The target is a DUF1292 domain-containing protein from Bacillota.

Target sequence: MDFKSVLPGVKIVKEDETGKEEELFISQNDKIIVETLNGRKIKGDFMQIEYARYTEEDDIVFVHKDENGENEGIPFDTIADICKL

Starting nanobody (VHH), numbered sequentially rather than by an antibody scheme: EVQLVESGGGVVQPGRSLRLSCAASGFTFSDYSMHWVRQAPGKGLEWIGNINRGGRTHYNPSLKSLVTISRDDSTNTLYLQMNSLRAEDTAIYYCARRPRGGILGRGKFDYWGKGTLVTVSS

Folding the sequences together gives this model.
């Protein structure tokens, strides 16, 4: 068995106001929109999530932004929503 | 029952400072990211900022120089310090709890306080 490509990915389970769950699968380089709690919308390629499992710091969503081609880390606690395009 | 109760609102003159408190009960306060949100008359909700379990804060960039969020896990109390208040800071101020669980499907607040009114008026 030869691997053609291997990409990291994540599953995000979202819950709306009624308690309905929605599963979202994002692989590296998928186009996403991150909406922040202050209303900013960041469109770009999903890079990775940096997990702060042991430090009680933020989990960080990294995006390669369409706007200017720069990478940005967005703290998860400041994120209102993530959508896959 | 989860309860969040804001206090410290009132009428203040422009340029003054005010500290709001949010008393939490019915849950393990130290396990949660806690947030402040305000709503000015006739306007939508405006997110002010948060403080996570480890004490790290994030602020709405438009308010960053005017506010400081802190927490005291020993008294289950969240604080909002506001400085150099302006008439446009007149609003109902709410504390809100973000659901626990890291990345797993969260973008909303699951409990809100009733709010405390701050009026900035000469």
């Amino acid at each position: 068995m030869d691997f053609k490509s291997v990409l990291p990915g994540v599953k995000i389970v979202k819950e709306d106001e009624t308690g309905k769950e929605e599963e979202l699968f994002i692989s590296q380089n998928d186009k996403i929109i991150v909406e922040t709690l202050n209303g900013r919308k960041i469109k770009g390629d999903f890079m990775q999530i940096e997990y702060a499992r042991y430090t009680e710091e933020d989990d960080i969503v990294f995006v390669h932004k369409d706007e200017n081609g720069e990478n940005e880390g967005i703290p998860f606690d400041t994120i209102a929503d993530i959508c896959k395009l | 029952e989860v309860q969040l109760v804001e206090s410290g609102g009132g009428v203040v003159q422009p340029g003054r400072s005010l500290r709001l408190s949010c008393a939490a009960s019915g849950f393990t306060f130290s396990d949660y990211s806690m947030h402040w949100v305000r709503q000015a008359p006739g306007k939508g909700l405006e997110w002010i900022g948060n403080i996570n379990r480890g004490g790290r804060t994030h602020y709405n960039p438009s308010l960053k120089s005017l506010v400081t969020i802190s927490r005291d896990d020993s008294t289950n109390t969240l604080y909002l310090q506001m400085n150099s208040l302006r008439a446009e800071d007149t609003a109902i101020y709410y504390c809100a709890r973000r659901p626990r669980g890291g990345i797993l499907g969260r973008g909303k607040f699951d409990y809100w306080g009733k709010g405390t009114l701050v009026t900035v008026s000469s």

All structures and effects on binding described here are a model's predictions, not laboratory measurements.

The first design combines Ser33Asp in CDR1 with Arg98Lys in CDR3. Ser33 hydrogen-bonds to target Asp77, while Arg98 forms a salt bridge with Asp77 and hydrogen-bonds to the target backbone at Phe76, Asp77 and Ile79. Predicted affinity falls sharply, and the model cannot place the nanobody reliably. Asp33 may repel Asp77, and lysine offers fewer hydrogen bonds than arginine, but their effects are not separated here.

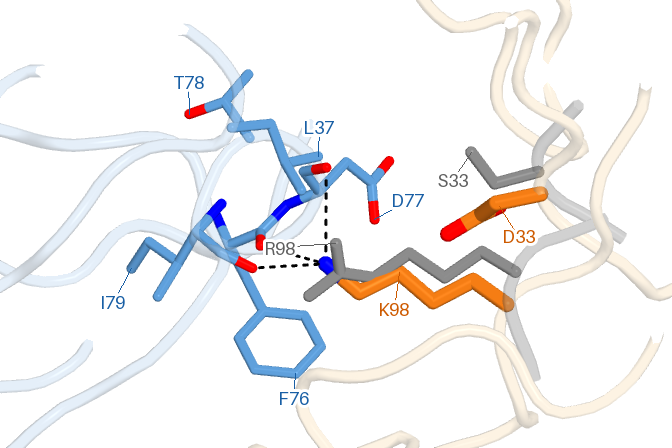
Arg98Lys and Ser33Asp near target Phe76, Asp77 and Ile79, with old side chains gray, new ones orange and target residues blue. Only one of the repeated predictions is pictured each time, with dashes for its possible hydrogen bonds; the text counts only contacts that most of the models share.

Asn52Pro and Gly107Leu change a CDR2 residue that hydrogen-bonds to target Asp58 and a CDR3 glycine that grazes target Ile79. By the model, this design is less likely to bind. Its pose is uncertain, and either proline's inability to donate a hydrogen bond or leucine's bulk could be responsible.

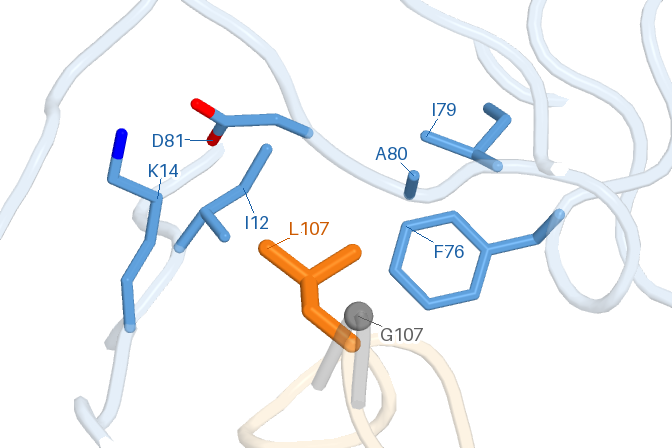
Gly107Leu beside target Ile79, Ala80 and Asp81.

Phe109Leu replaces a CDR3 ring that rests against target Leu37. Predicted affinity rises, and this design becomes the parent sequence, on which further edits are made. Leu109 has no persistent target contact and the Ser33 hydrogen bond to target Asp77 disappears, so the contacts do not explain the gain.

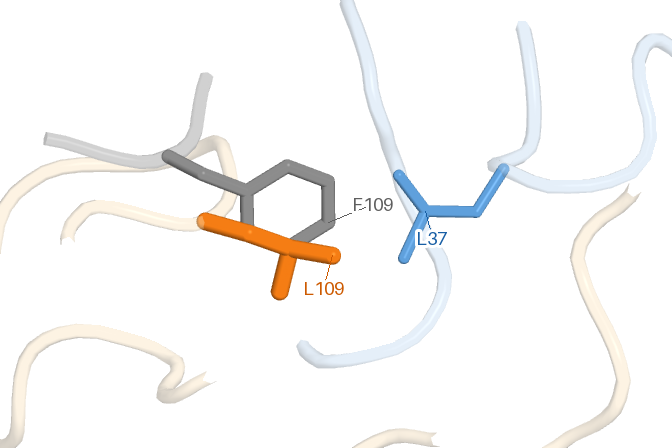
Phe109Leu beside target Leu37.

Phe29Ile alters a CDR1 residue with no lasting contact with the target. Binding becomes less likely in the model, so Phe29 stays. Isoleucine makes no lasting contact either; perhaps the ring supports the loop's shape.

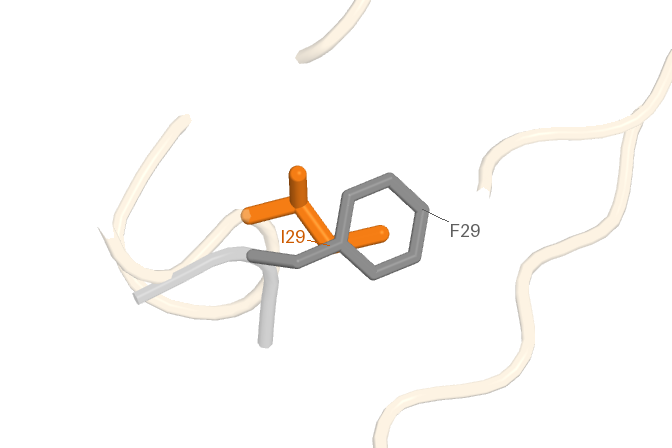
Phe29Ile, with no target residue close enough to draw.

Gly54Ala adds a methyl group where CDR2 brushes target Glu56. Predicted affinity falls. Alanine does pack against Glu56, so the cost may lie in the backbone, where glycine permits turns that alanine strains.

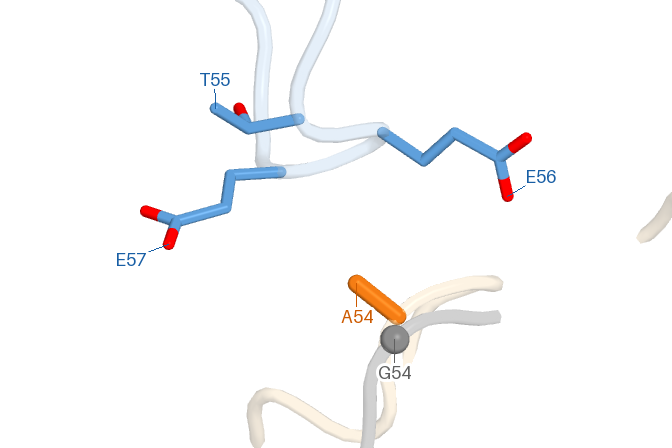
Gly54Ala near target Thr55, Glu56 and Glu57.

His35Tyr and His58Asn come together. In CDR1, His35 lightly touches target Leu37 and Asp77; in CDR2, His58 hydrogen-bonds to target Asp58 and lies against Pro75 and Thr78. The model finds this design much less likely to bind and gives no dependable pose. Crowding by tyrosine and loss of the His58 ring could both contribute.

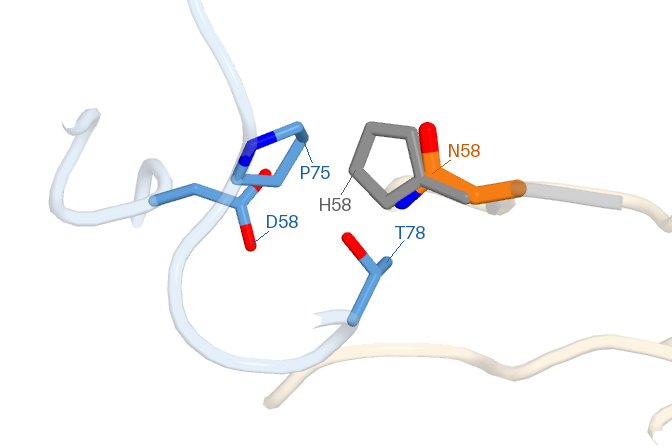
His58Asn, laid onto the parent sequence's pose, near target Asp58, Pro75 and Thr78.

Arg98Trp and Gly102Asp both lie in CDR3. Arg98 bonds to the target backbone and packs against Phe76 and Asp77, while Gly102 just reaches target Asp59 and Phe76. Predicted affinity drops steeply. Tryptophan keeps the packing but loses the backbone bonds, and Asp102 puts a negative charge beside Asp59. Both plausibly hurt, despite new hydrogen bonds from binder Ser33, His35 and Asn50 to Asp77.

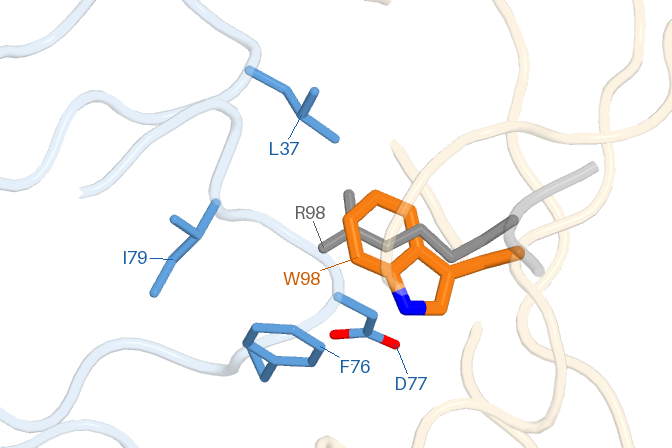
Arg98Trp among target Leu37, Phe76, Asp77 and Ile79.

Arg98His alone replaces the arginine that bonds to the backbone of target Phe76, Asp77 and Ile79. By the model, binding is far less likely. Histidine still packs against Phe76 and Asp77, and binder Ser33 regains its hydrogen bond, but the backbone bonds vanish, probably because histidine is too short.

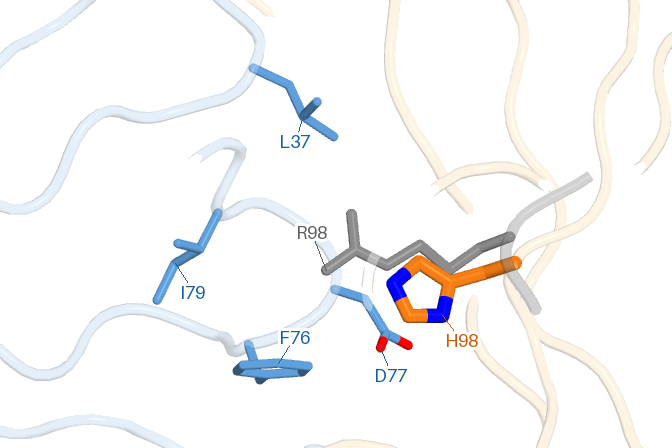
Arg98His among target Leu37, Phe76, Asp77 and Ile79.

Ser33Trp is paired with Arg53Asn in CDR2. Ser33 sits against target Asp77, and Arg53 packs and forms a salt bridge with target Glu56. Predicted affinity falls a long way, leaving no reliable pose. Tryptophan may be too large, and asparagine gives up a charge suited to this acidic loop; either could account for the loss.

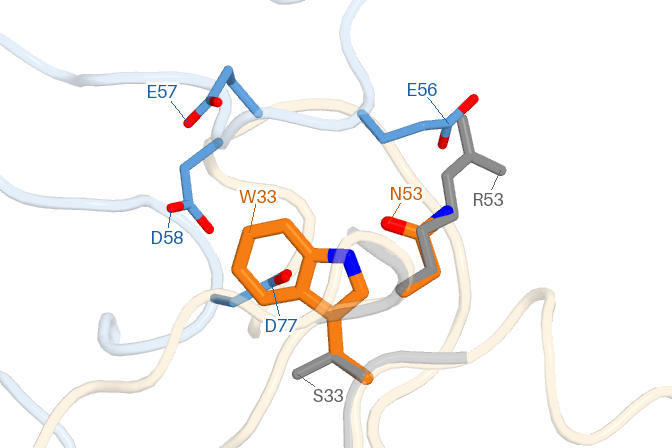
Ser33Trp and Arg53Asn, laid onto the parent sequence's pose, near target Glu56, Glu57, Asp58 and Asp77.

Ser33Asp, now by itself, changes the serine lying against target Asp77. The design is much less likely to bind, according to the model, which settles on no clear pose. Repulsion between neighboring carboxylates, added bulk or both are probable causes.

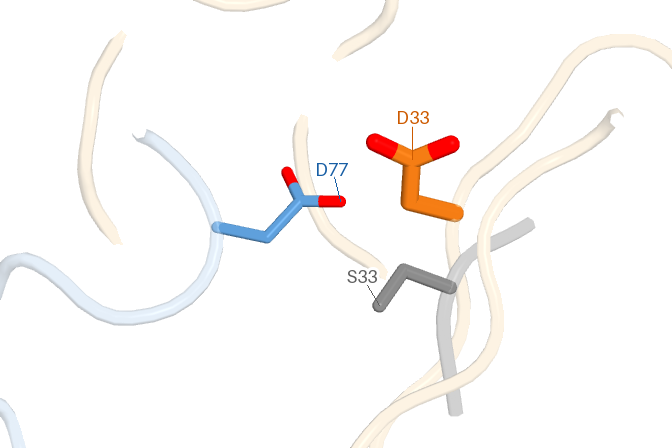
Ser33Asp beside target Asp77.

His58Asn on its own replaces the ring that bonds to target Asp58 and rests on Pro75 and Thr78. Predicted affinity falls. Asparagine retains the packing but loses the hydrogen bond, which probably explains the decline. The fall is smaller than with His35Tyr included, suggesting that tyrosine carries its own cost.

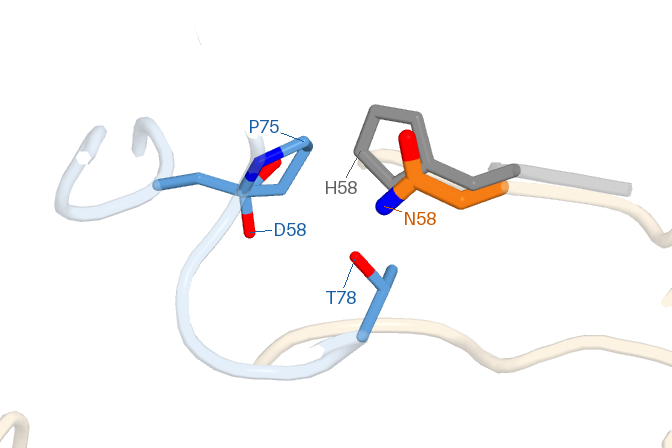
His58Asn near target Asp58, Pro75 and Thr78.

Arg98Tyr and Gly102Tyr replace the arginine bonded to the target backbone and the glycine that skims target Asp59 and Phe76. The model makes this design more likely to bind, and both edits join Leu109 in the parent sequence. Tyr98 packs against target Leu37, Phe76 and Asp77 and keeps the backbone bonds to Phe76 and Ile79. Tyr102 packs against Asp59 and Phe76 and hydrogen-bonds to Asp59. Binder His35, Arg56 and Leu104 also gain bonds to the target backbone at Asp77, Glu56 and Val13, respectively. Filling the space beside Asp59 may help, though this design alone cannot assign credit.

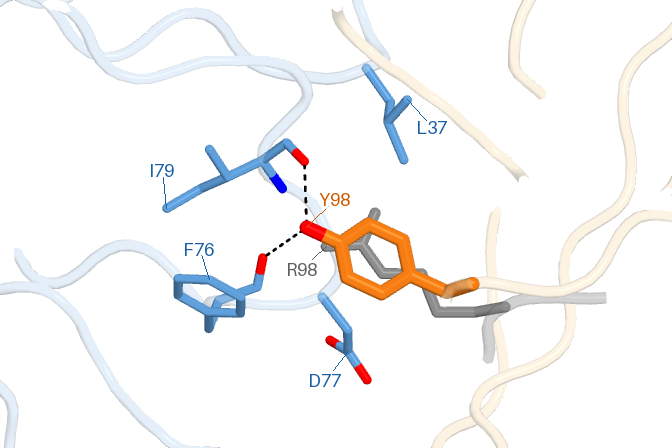
Arg98Tyr among target Leu37, Phe76, Asp77 and Ile79.

Ser33Asn enlarges a serine that now both touches and hydrogen-bonds to target Asp77. Predicted affinity falls sharply. Asn33 bonds to target Asp58 as well as Asp77, but the pose shifts, and binder His35, Asn52 and Arg56 lose their bonds to the target backbone. Even with some new contacts nearby, the larger side chain appears to disturb the fit.

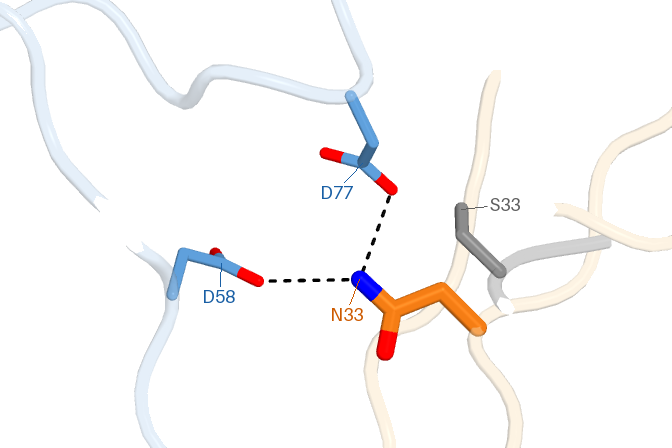
Ser33Asn near target Asp58 and Asp77.

His58Ser shortens the residue contacting target Asp58, Pro75 and Thr78. Binding is far less likely by the model. Serine only grazes Thr78, and binder Asn52 and Arg56 lose their bonds to the target Glu56 backbone, although binder Arg106 gains contacts with target Glu15. Losing both packing and the hydrogen bond may explain why serine costs more than asparagine.

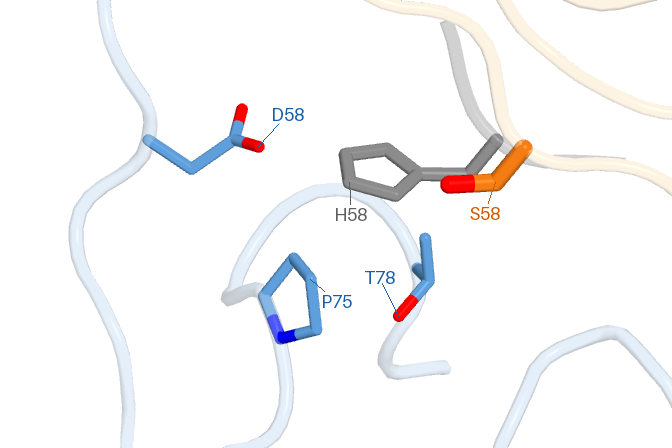
His58Ser near target Asp58, Pro75 and Thr78.

Asn52Leu replaces an amide that hydrogen-bonds to target Asp58 and the Glu56 backbone. A large fall in predicted affinity follows, and the pose is unresolved. Leucine is similar in size but nonpolar; like proline, it probably fails to satisfy these polar partners.

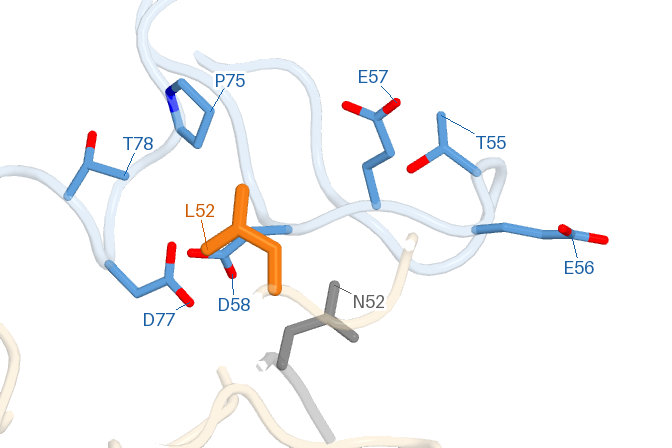
Asn52Leu near target Glu56, Glu57, Asp58 and Asp77.

Arg56Lys changes a CDR2 residue that hydrogen-bonds to the backbone of target Glu56. Predicted affinity is essentially unchanged, and the parent sequence keeps arginine. Lysine forms a salt bridge with target Asp58 instead, apparently an even trade.

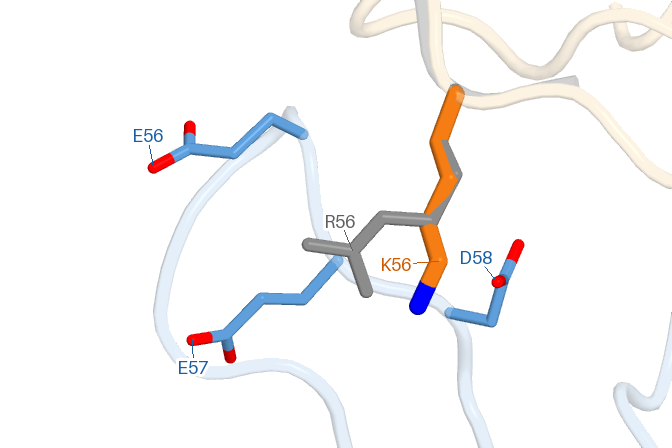
Arg56Lys near target Glu56, Glu57 and Asp58.

Tyr98Arg restores arginine where tyrosine packs against target Leu37, Phe76 and Asp77 and bonds to the backbone of Phe76 and Ile79. Predicted affinity rises, and this becomes the parent sequence. Arg98 keeps those backbone bonds and adds both a backbone bond and a salt bridge to Asp77, the likely source of the gain. Binder Tyr102 also reaches target Ile12 and Ile49, while binder His35 loses its backbone bond. Because this design differs from the earlier Phe109Leu design only by Gly102Tyr, that edit accounts for the predicted improvement between them.

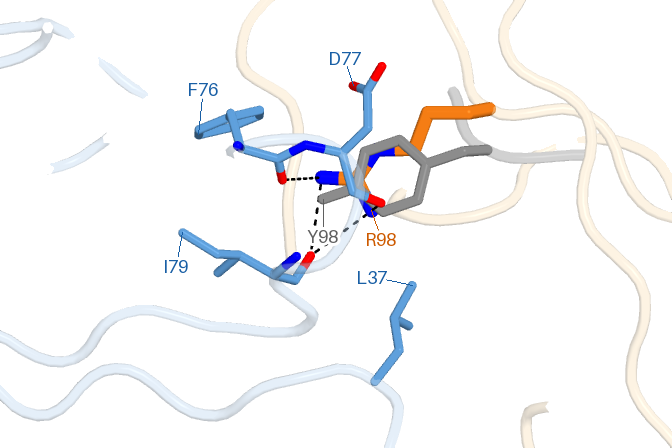
Tyr98Arg among target Leu37, Phe76, Asp77 and Ile79.

Ser33Leu puts a branched hydrocarbon where serine rests against target Asp77. The model rates binding much less likely and finds no trustworthy pose. Aspartate, asparagine and leucine differ in chemistry yet all fare badly here, which points to limited room.

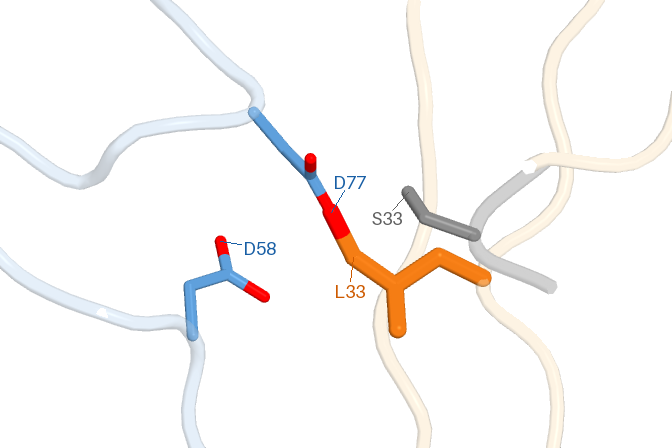
Ser33Leu near target Asp58 and Asp77.

Arg98His, this time with Tyr102 present, replaces the arginine that pairs with target Asp77 and bonds to the surrounding backbone. Predicted affinity falls steeply, so Arg98 stays. Histidine retains only packing against Asp77, and binder Gly54 and Arg56 lose bonds to the target backbone. Tyr102 apparently cannot make up for arginine's reach and charge.

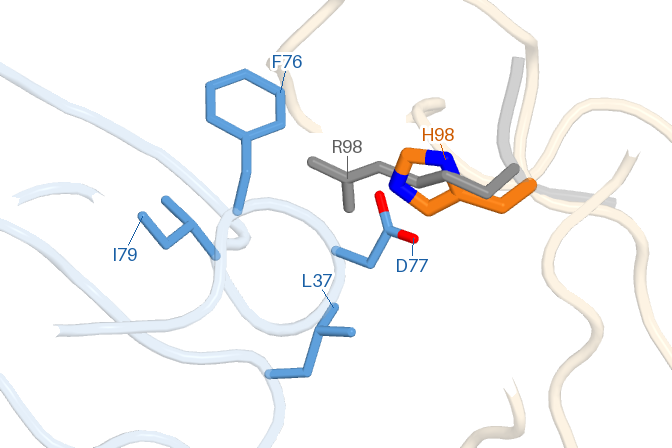
Arg98His beside target Leu37, Phe76, Asp77 and Ile79.

The best design overall carries Gly102Tyr and Phe109Leu. By the model, it is far more likely to bind than the starting nanobody, and its interface is predicted with confidence.

Final sequence: EVQLVESGGGVVQPGRSLRLSCAASGFTFSDYSMHWVRQAPGKGLEWIGNINRGGRTHYNPSLKSLVTISRDDSTNTLYLQMNSLRAEDTAIYYCARRPRGYILGRGKLDYWGKGTLVTVSS

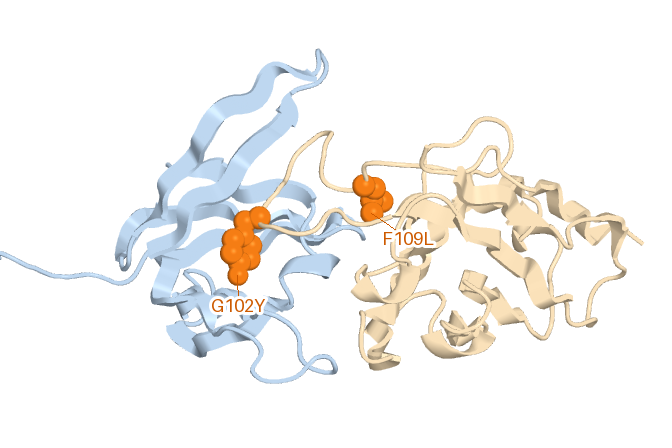
The final complex, with the target pale blue, the binder pale orange and the side chains of Tyr102 and Leu109 as orange spheres.

The predictions favor a binder that meets this target's acidic residues and exposed backbone with hydrogen-bond donors. Binder position 98 does best with arginine, which engages target Asp77 and the backbone of Phe76, Asp77 and Ile79; tyrosine is a partial substitute and histidine a poor one. Position 102 favors tyrosine, which bonds to target Asp59 and covers Val10, Ile12, Ile49, Tyr51 and Phe76. Nearby, binder residues 104 to 107 make hydrogen bonds with target Val13, Glu15 and Ala80, and framework Trp47 rests on target Leu37, Asn38 and Thr78, though no edit isolates these contributions.

Facing the target loop from Thr55 to Asp58, the model prefers a polar Asn52, a glycine at 54 and a His58 that both bonds and packs, while binder position 56 accepts arginine or lysine. Leu109 and Phe29 are also favored, for reasons the contacts do not reveal. The predictions argue against enlarging binder Ser33, placing acidic side chains beside target Asp77 or, less certainly, Asp59, and giving up the hydrogen bonds made by binder positions 52, 58 and 98.